The target was the SWIM-type domain-containing protein from Microctonus aethiopoides.

Target sequence: MYISEQKICRWGNTNPSKRNYIESKKIASAEHIVKCGKLSETNNNDEVTFVAFCMQTSNLRNKPHEINCSVSCNGKILSMVCTCKAGLGEKCKHTFGTLFYCTLIDLNTLPMLS

Starting minibinder sequence: NAQQMLQQMQKRLTAMAQNPSIFELEFYAEFAQAKSNAVKDDPDLREQYRQLYERAKELVAEAAQ

A model of the two together, with the target as the first chain:
């Protein structure tokens, strides 16, 4: 299962002409998403719960931001909570960057992280 | 690992070719180019990413006509 750009735009109320869209794609394409996978085998058949780690663009030596993600089996974005200062609002550049990365990766094949 | 990412991208491109989206293909191409540019000391892997980039650009051109 892949997340579609259309669902990202609908979820984020954004489009290709907006700055947050453009900057978020740069995060994904600059390889700032360093790890993406599952923490538990307890996901149900109706959704995929996973975590992603995004480097801090201002200081790459800092601990990566952690994004806790949930997506339904039909690709609806349910939750995208980031540990950054804006992350409880779910609409930061790190969460959009993670979603764009997930347009390329089959969520059903995510590895377990240890 | 690097081979798992390449396999994922190959699988994704095959699926995208069945229902092309110019915006998604352009993002794919940008990502493939970044992967190719980041490869060190592995010219075969670098070339495989570059070929994915070229194929995605071909699909954009086909979808745009």
């Amino acid at each position: 299962m892949y997340i579609s750009e259309q669902k990202i735009c609908r979820w984020g109320n954004t489009n290709p002409s907006k700055r947050n869209y453009i900057e978020s794609k740069k995060i994904a394409s600059a390889e700032h998403i360093v790890k993406c996978g599952k923490l538990s085998e307890t996901n149900n058949n109706d959704e995929v719960t996973f975590v992603a780690f995004c480097m801090q663009t201002s200081n790459l030596r800092n601990k990566p931001h952690e994004i806790n993600c949930s997506v339904s089996c039909n690709g609806k974005i349910l939750s995208m909570v980031c540990t950054c200062k804006a992350g409880l609002g779910e609409k930061c550049k790190h969460t959009f960057g993670t979603l764009f990365y997930c347009t390329l990766i089959d969520l059903n094949t995510l590895p377990m992280l240890s | 690992n690097a081979q798992q990412m390449l396999q994922q991208m190959q699988k994704r491109l095959t699926a995208m070719a069945q229902n092309p989206s110019i915006f998604e293909l352009e993002f794919y191409a940008e990502f493939a180019q970044a992967k190719s540019n980041a490869v060190k000391d592995d010219p075969d892997l670098r070339e495989q990413y570059r070929q994915l980039y070229e194929r995605a650009k071909e699909l954009v051109a086909e979808a745009a006509q």

Every structure and every binding outcome that follows was predicted by computer, and none was measured.

## Variant 1: A15L

We begin on the binder's first helix, where A15 had no consistent contact with the target. Basically, A15L pushed predicted binding upward. The leucine reached the target's Y2 and packed against it, probably adding a hydrophobic contact that alanine was too short to make. This variant became the current lead, the design on which the next substitution was made.

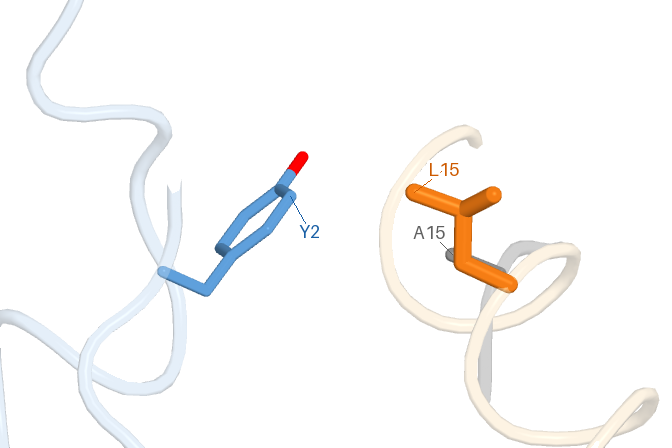
A15L beside target Y2, with the old side chain in gray, the new one in orange and the target in blue. These views use one predicted model apiece and draw its polar contacts as dashes; the text counts only contacts that most of the models share.

## Variant 2: L15F

That same leucine, resting against target Y2, was next exchanged for phenylalanine. Judged against the current lead, L15F conferred diminished predicted binding. The ring still met Y2, so the contacts alone did not explain the loss. Perhaps the spot suited a branched side chain better than a larger, flat one. Leucine stayed.

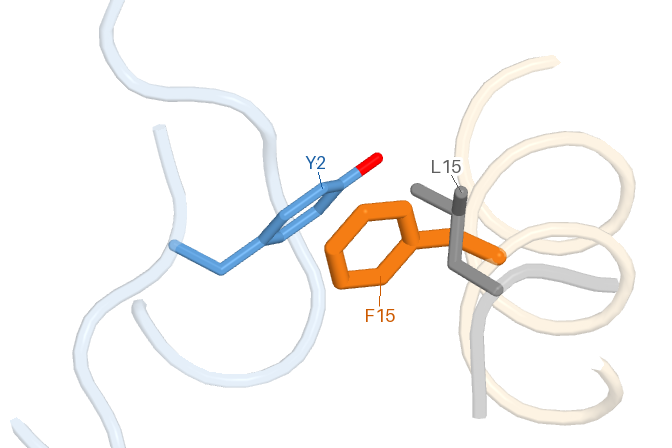
L15F, shown with target Y2.

## Variant 3: Q8A

Earlier in the first helix, the binder's Q8 made a hydrogen bond to target T109, and here it was trimmed to alanine. Grafting Q8A onto the current lead left its modelled grip essentially unchanged. Alanine made no lasting contact with the target, which suggests that the hydrogen bond had been worth little. The substitution was not carried forward.

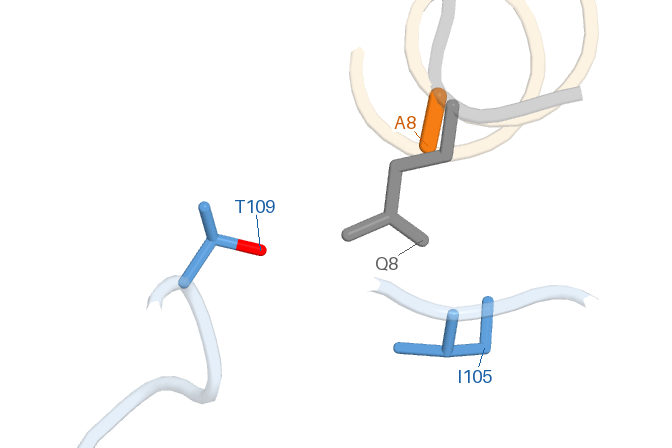
Q8A, with target I105 and T109.

## Variant 4: Q8E

Q8E replaced the same partner of target T109 with a side chain of similar shape but negative charge. With Q8E, the binder was predicted to grip the target about the same. The glutamate only grazed target L104, I105, D106 and T109. Once again the hydrogen bond seemed dispensable, and the current lead kept its glutamine.

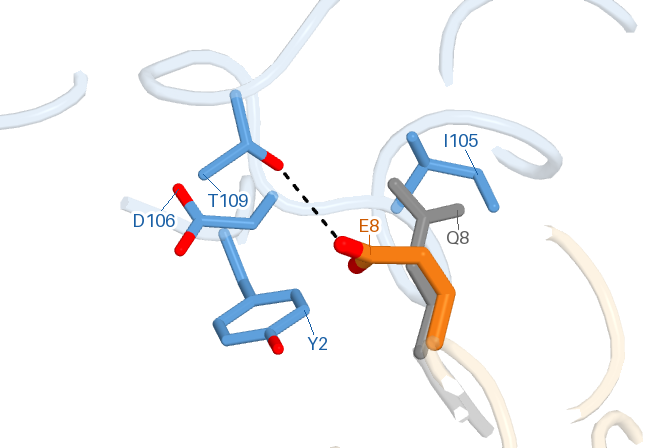
Q8E among target Y2, I105, D106 and T109.

## Variant 5: F31I

Now to the binder's second helix, where F31 lay against target A28, Y101 and L104, and was changed to isoleucine. The modelled complex with the F31I variant held together less tightly than that with the current lead.

Isoleucine kept target L104 and touched S29, but gave up A28 and Y101. Elsewhere, binder F23 stopped packing against target E5, as did binder K35 against target E31. The ring may therefore have helped to seat the whole helix, and it was retained.

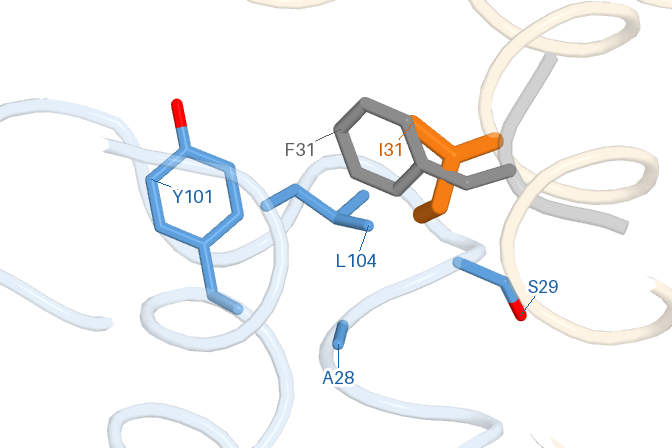
F31I, with target A28, S29, Y101 and L104.

## Variant 6: F31L

Leucine was then tried in place of the same ring, opposite target A28, Y101 and L104. Basically, F31L pushed predicted binding sharply downward. The binder could no longer be placed on the target with confidence, so there were no new contacts to interpret. Taken with isoleucine, this suggests that being hydrophobic was not enough here, and that the patch favored a broad aromatic face. F31 stayed.

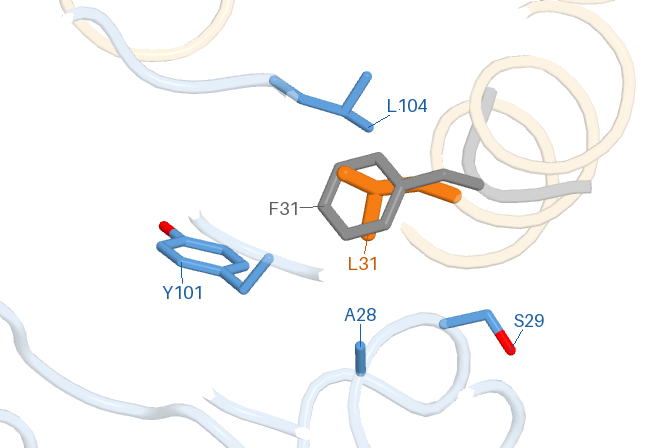
F31L, with target A28, S29, Y101 and L104.

## Variant 7: Y28E

One turn away, the binder's Y28 leaned on target L104, and this variant put a glutamate there. Judged against the current lead, Y28E conferred greatly diminished binding in the prediction. No reliable arrangement of the complex emerged. A likely reason is that a charged carboxylate makes a poor cover for a leucine, since it must shed water and finds no polar partner in return. Tyrosine was kept.

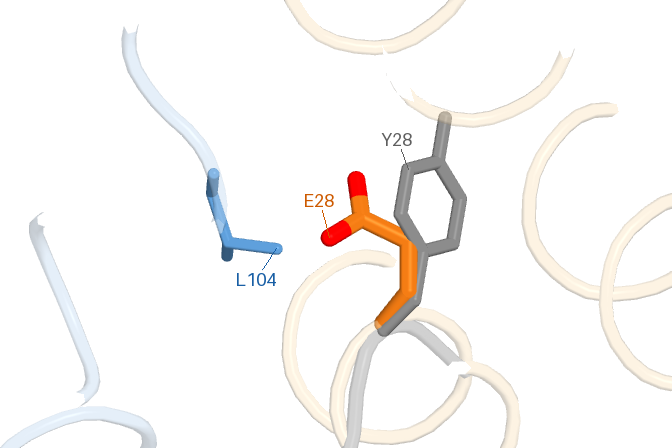
Y28E near target L104, with the variant laid onto the earlier design's pose.

## Variant 8: Q8L

Back on the first helix, the glutamine that hydrogen-bonded to target T109 became leucine. Grafting Q8L onto the current lead loosened its predicted grip. The leucine only brushed target I105.

Recall that alanine and glutamate had both lost the hydrogen bond at no evident cost. The penalty therefore probably came from leucine itself, a bulky, oily group with little to bury itself against. Q8 remained.

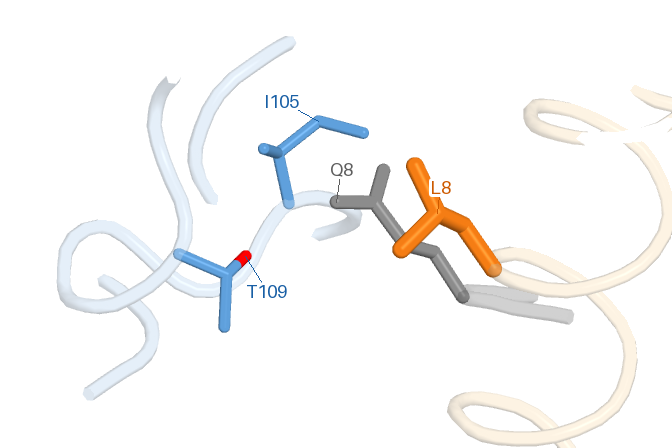
Q8L, shown with target I105 and T109.

## Variant 9: F23H

Near the start of the second helix, binder F23 touched target E5 and P16, and histidine took its place. With F23H, the binder gripped the target better in the model.

Histidine kept the contact with P16 and let go of E5. A smaller, more polar ring may have been more comfortable beside that acidic residue. The contacts gave no clear explanation, though, particularly as binder E24 now had its negative charge close to that of target E5. F23H joined A15L in the current lead.

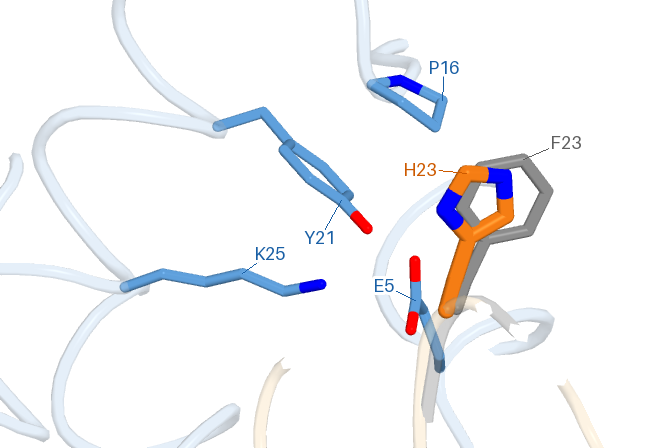
F23H among target E5, P16, Y21 and K25.

## Variant 10: K35L

Farther along that helix, binder K35 lay against target E31 and formed a salt bridge with it. Here it became leucine. The complex with the K35L variant was predicted to hold far less tightly than that with the current lead, and it had no trustworthy binding geometry. Leucine could mimic the lysine's hydrocarbon stem but not its charge, so the salt bridge was probably what mattered. Lysine stayed.

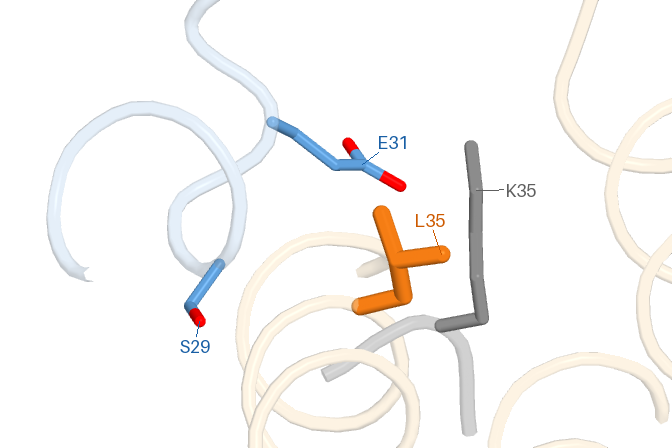
K35L, with target S29 and E31.

## Variant 11: E30M

The binder's E30, also on the second helix, packed against target S29 and hydrogen-bonded to it. It was replaced by methionine. Basically, E30M pushed computed binding upward.

Methionine gave up the hydrogen bond, stayed against S29 and reached target K25 as well. Its flexible, nonpolar chain plausibly suited the hydrocarbon part of that lysine. The close approach of like charges between binder E24 and target E5 also disappeared, which may have helped. The current lead was now A15L/F23H/E30M.

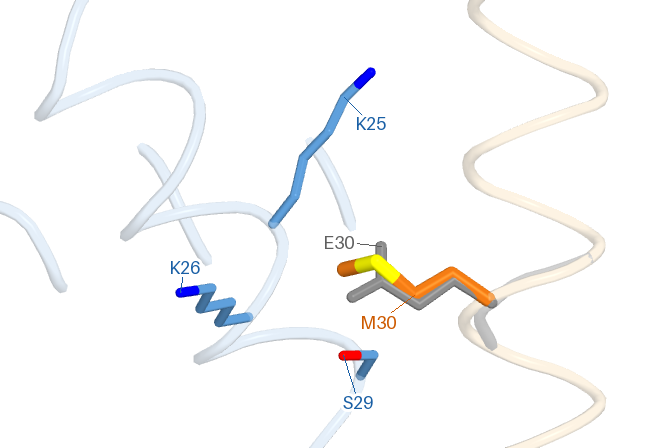
E30M beside target K25, K26 and S29.

## Variant 12: A38Y

Toward the end of the second helix, binder A38 only just reached target E31, and it was enlarged to tyrosine. Judged against the current lead, A38Y conferred no real change in predicted binding. The ring did settle against target A30 and E31, but added contact at this edge of the interface apparently bought little. Alanine was retained.

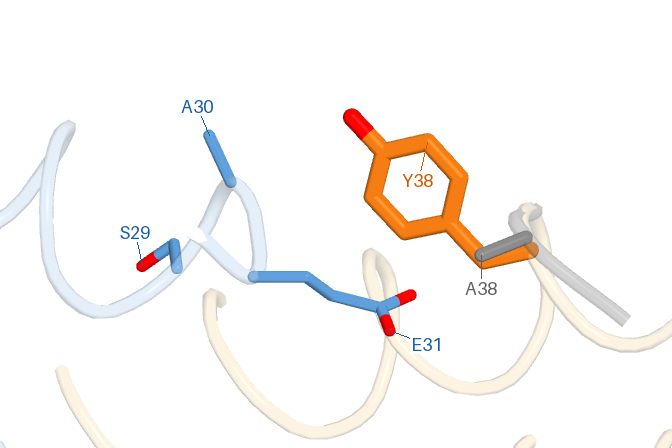
A38Y, with target S29, A30 and E31.

## Variant 13: F27L

In the middle of the interface, binder F27 sat against target K25, A28, F100 and L104. This variant made it a leucine. Grafting F27L onto the current lead greatly loosened its modelled grip.

Leucine kept target K25 and F100 and picked up T103, but lost A28 and L104. The effects spread, with binder M9, F31 and A38 gaining contacts to target L104, F100 and E31, respectively. Meanwhile binder R12 came away from target L104, and binder H23 from target P16. It looked as though the interface had shifted around a side chain too small for the space. F27 stayed.

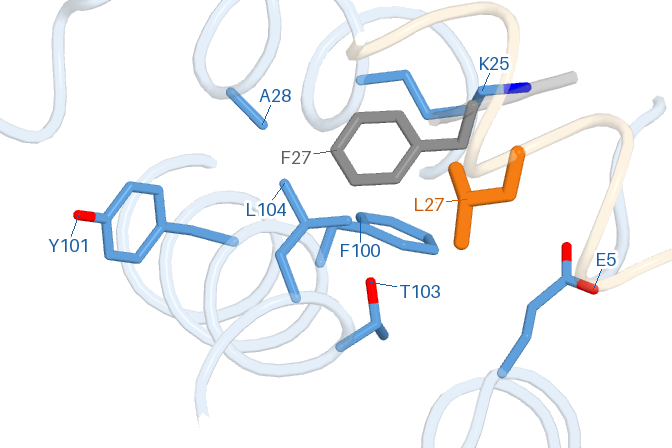
F27L among target E5, K25, A28, F100, Y101, T103 and L104.

## Variant 14: R12L

On the first helix, binder R12 lay along target Y2 and L104 and hydrogen-bonded to the backbone of target T103. It was changed to leucine. With R12L, the binder was expected to grip the target far worse.

It adopted a different pose, with the leucine against target L60 and R61, outside the original site. Arginine's combination of a long stem and a hydrogen-bonding tip had probably helped fix the binder in place, and the current lead kept it.

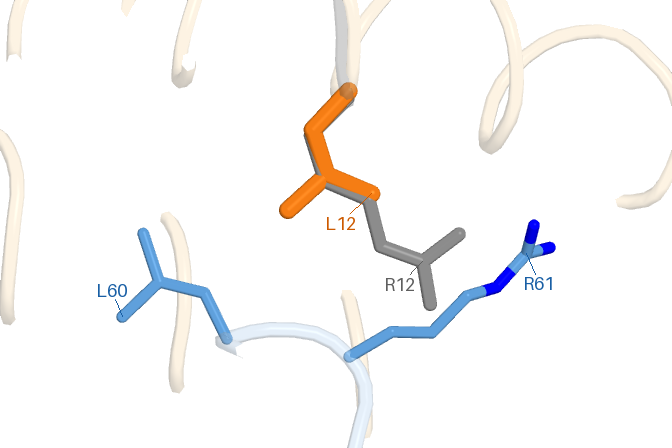
R12L near target L60 and R61, with the old binder laid onto the new pose.

## Variant 15: E24F

On the second helix, binder E24 rested against target E5 and hydrogen-bonded to its backbone. Phenylalanine was substituted. The predicted complex with the E24F variant held much less tightly than that with the current lead.

The ring packed against target T103 and L104 instead of E5, and binder Q8 gained a hydrogen bond to the backbone of target D106. Those gains apparently could not replace the tether near the target's N-terminus, so E24 remained.

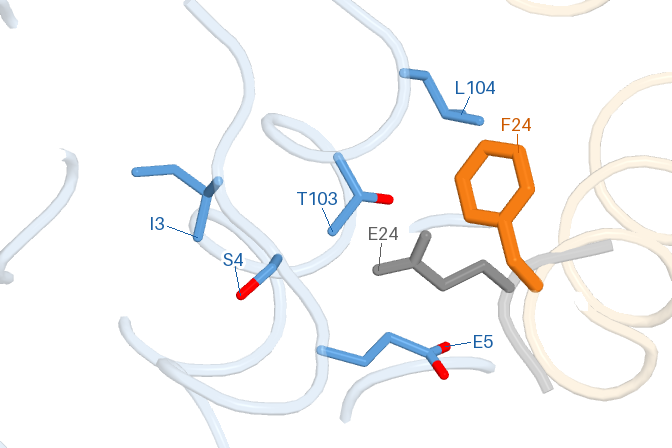
E24F, with target I3, S4, E5, T103 and L104.

## Variant 16: Y28F

This substitution removed just the hydroxyl from binder Y28, the tyrosine resting on target L104. Basically, Y28F moved predicted binding neither up nor down. Phenylalanine met L104 too. Set beside the glutamate result, this suggests that the ring did the work and the hydroxyl was optional. The current lead kept tyrosine.

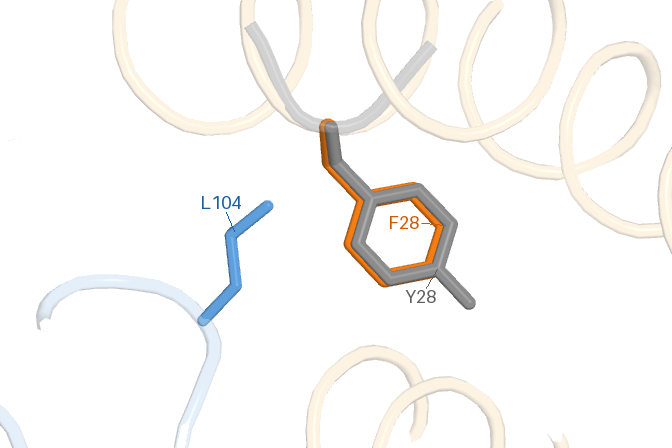
Y28F beside target L104.

## Variant 17: T14V

Binder T14, on the first helix, had no regular partner on the target and was exchanged for the similarly shaped valine. Judged against the current lead, T14V conferred no appreciable change in computed binding. Valine found no partner either, as one would expect of a position outside the interface. The substitution was set aside.

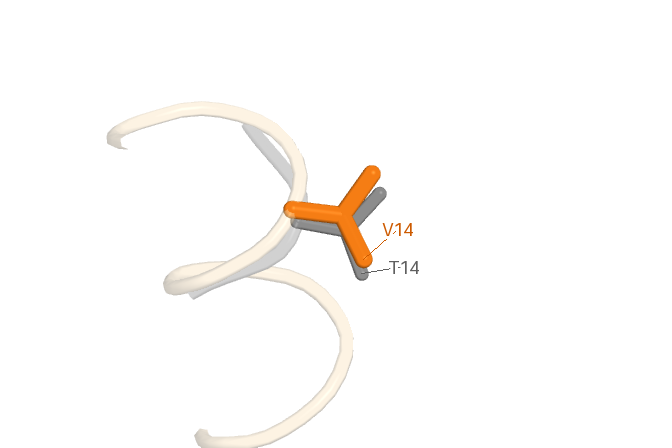
T14V, with no target residue close enough to be drawn.

## Variant 18: R12H

Here histidine replaced binder R12, the arginine that touched target Y2 and L104 and bonded to the backbone of T103. Grafting R12H onto the current lead severely loosened its predicted grip, and the model offered no dependable placement for the binder. Histidine can form hydrogen bonds, but it is shorter and mostly uncharged. Like leucine, it probably could not span arginine's contacts. R12 stayed.

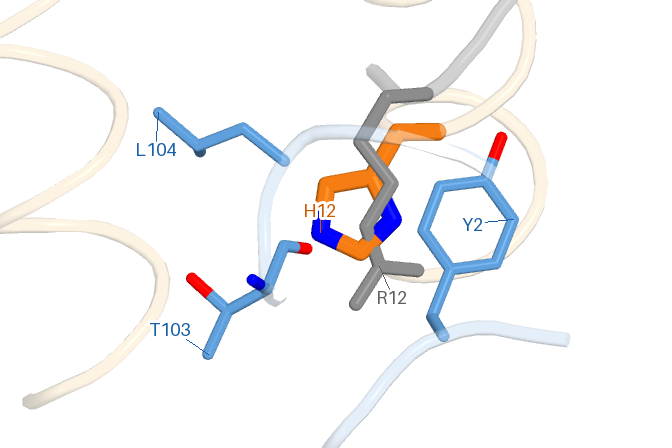
R12H, with target Y2, T103 and L104.

## What this target wants from a binder

The best design overall was A15L/F23H/E30M. It was predicted to bind far better than the starting design, and its interface was modelled with confidence.

Final sequence: NAQQMLQQMQKRLTLMAQNPSIHELEFYAMFAQAKSNAVKDDPDLREQYRQLYERAKELVAEAAQ

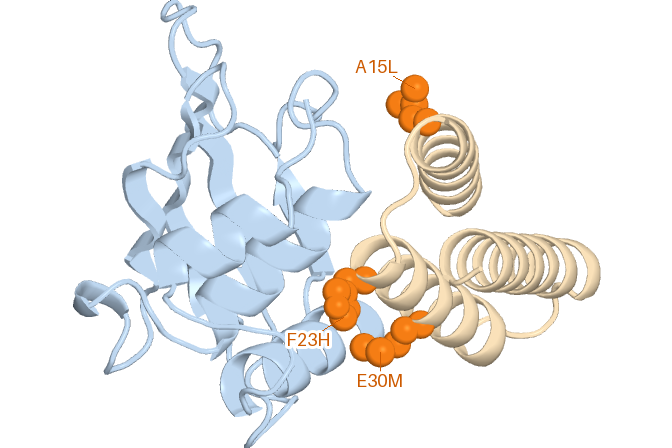
The whole final complex, with the target in pale blue, the binder in pale orange and the A15L/F23H/E30M side chains as orange spheres.

So what should we take away? The predictions favored an aromatic core on the binder's second helix, covering target A28, F100, Y101 and L104. That meant phenylalanine at binder positions 27 and 31, and either tyrosine or phenylalanine at 28.

Around that core they favored polar anchors: binder R12 for the backbone of target T103, binder E24 for the backbone of target E5, and binder K35 for the charge of target E31. The gains came at the rim, from binder L15 against target Y2, binder H23 against target P16, and binder M30 against target K25 and S29. Binder positions 14 and 38 were indifferent to the substitutions tried, and position 8 accepted alanine or glutamate.

The predictions argued against swapping core rings for aliphatic or charged side chains, replacing the anchors with hydrophobic ones, or shortening the arginine to histidine. They also disfavored phenylalanine at binder position 15 and leucine at 8, so even at the rim, hydrophobic bulk seemed to help only where it fitted.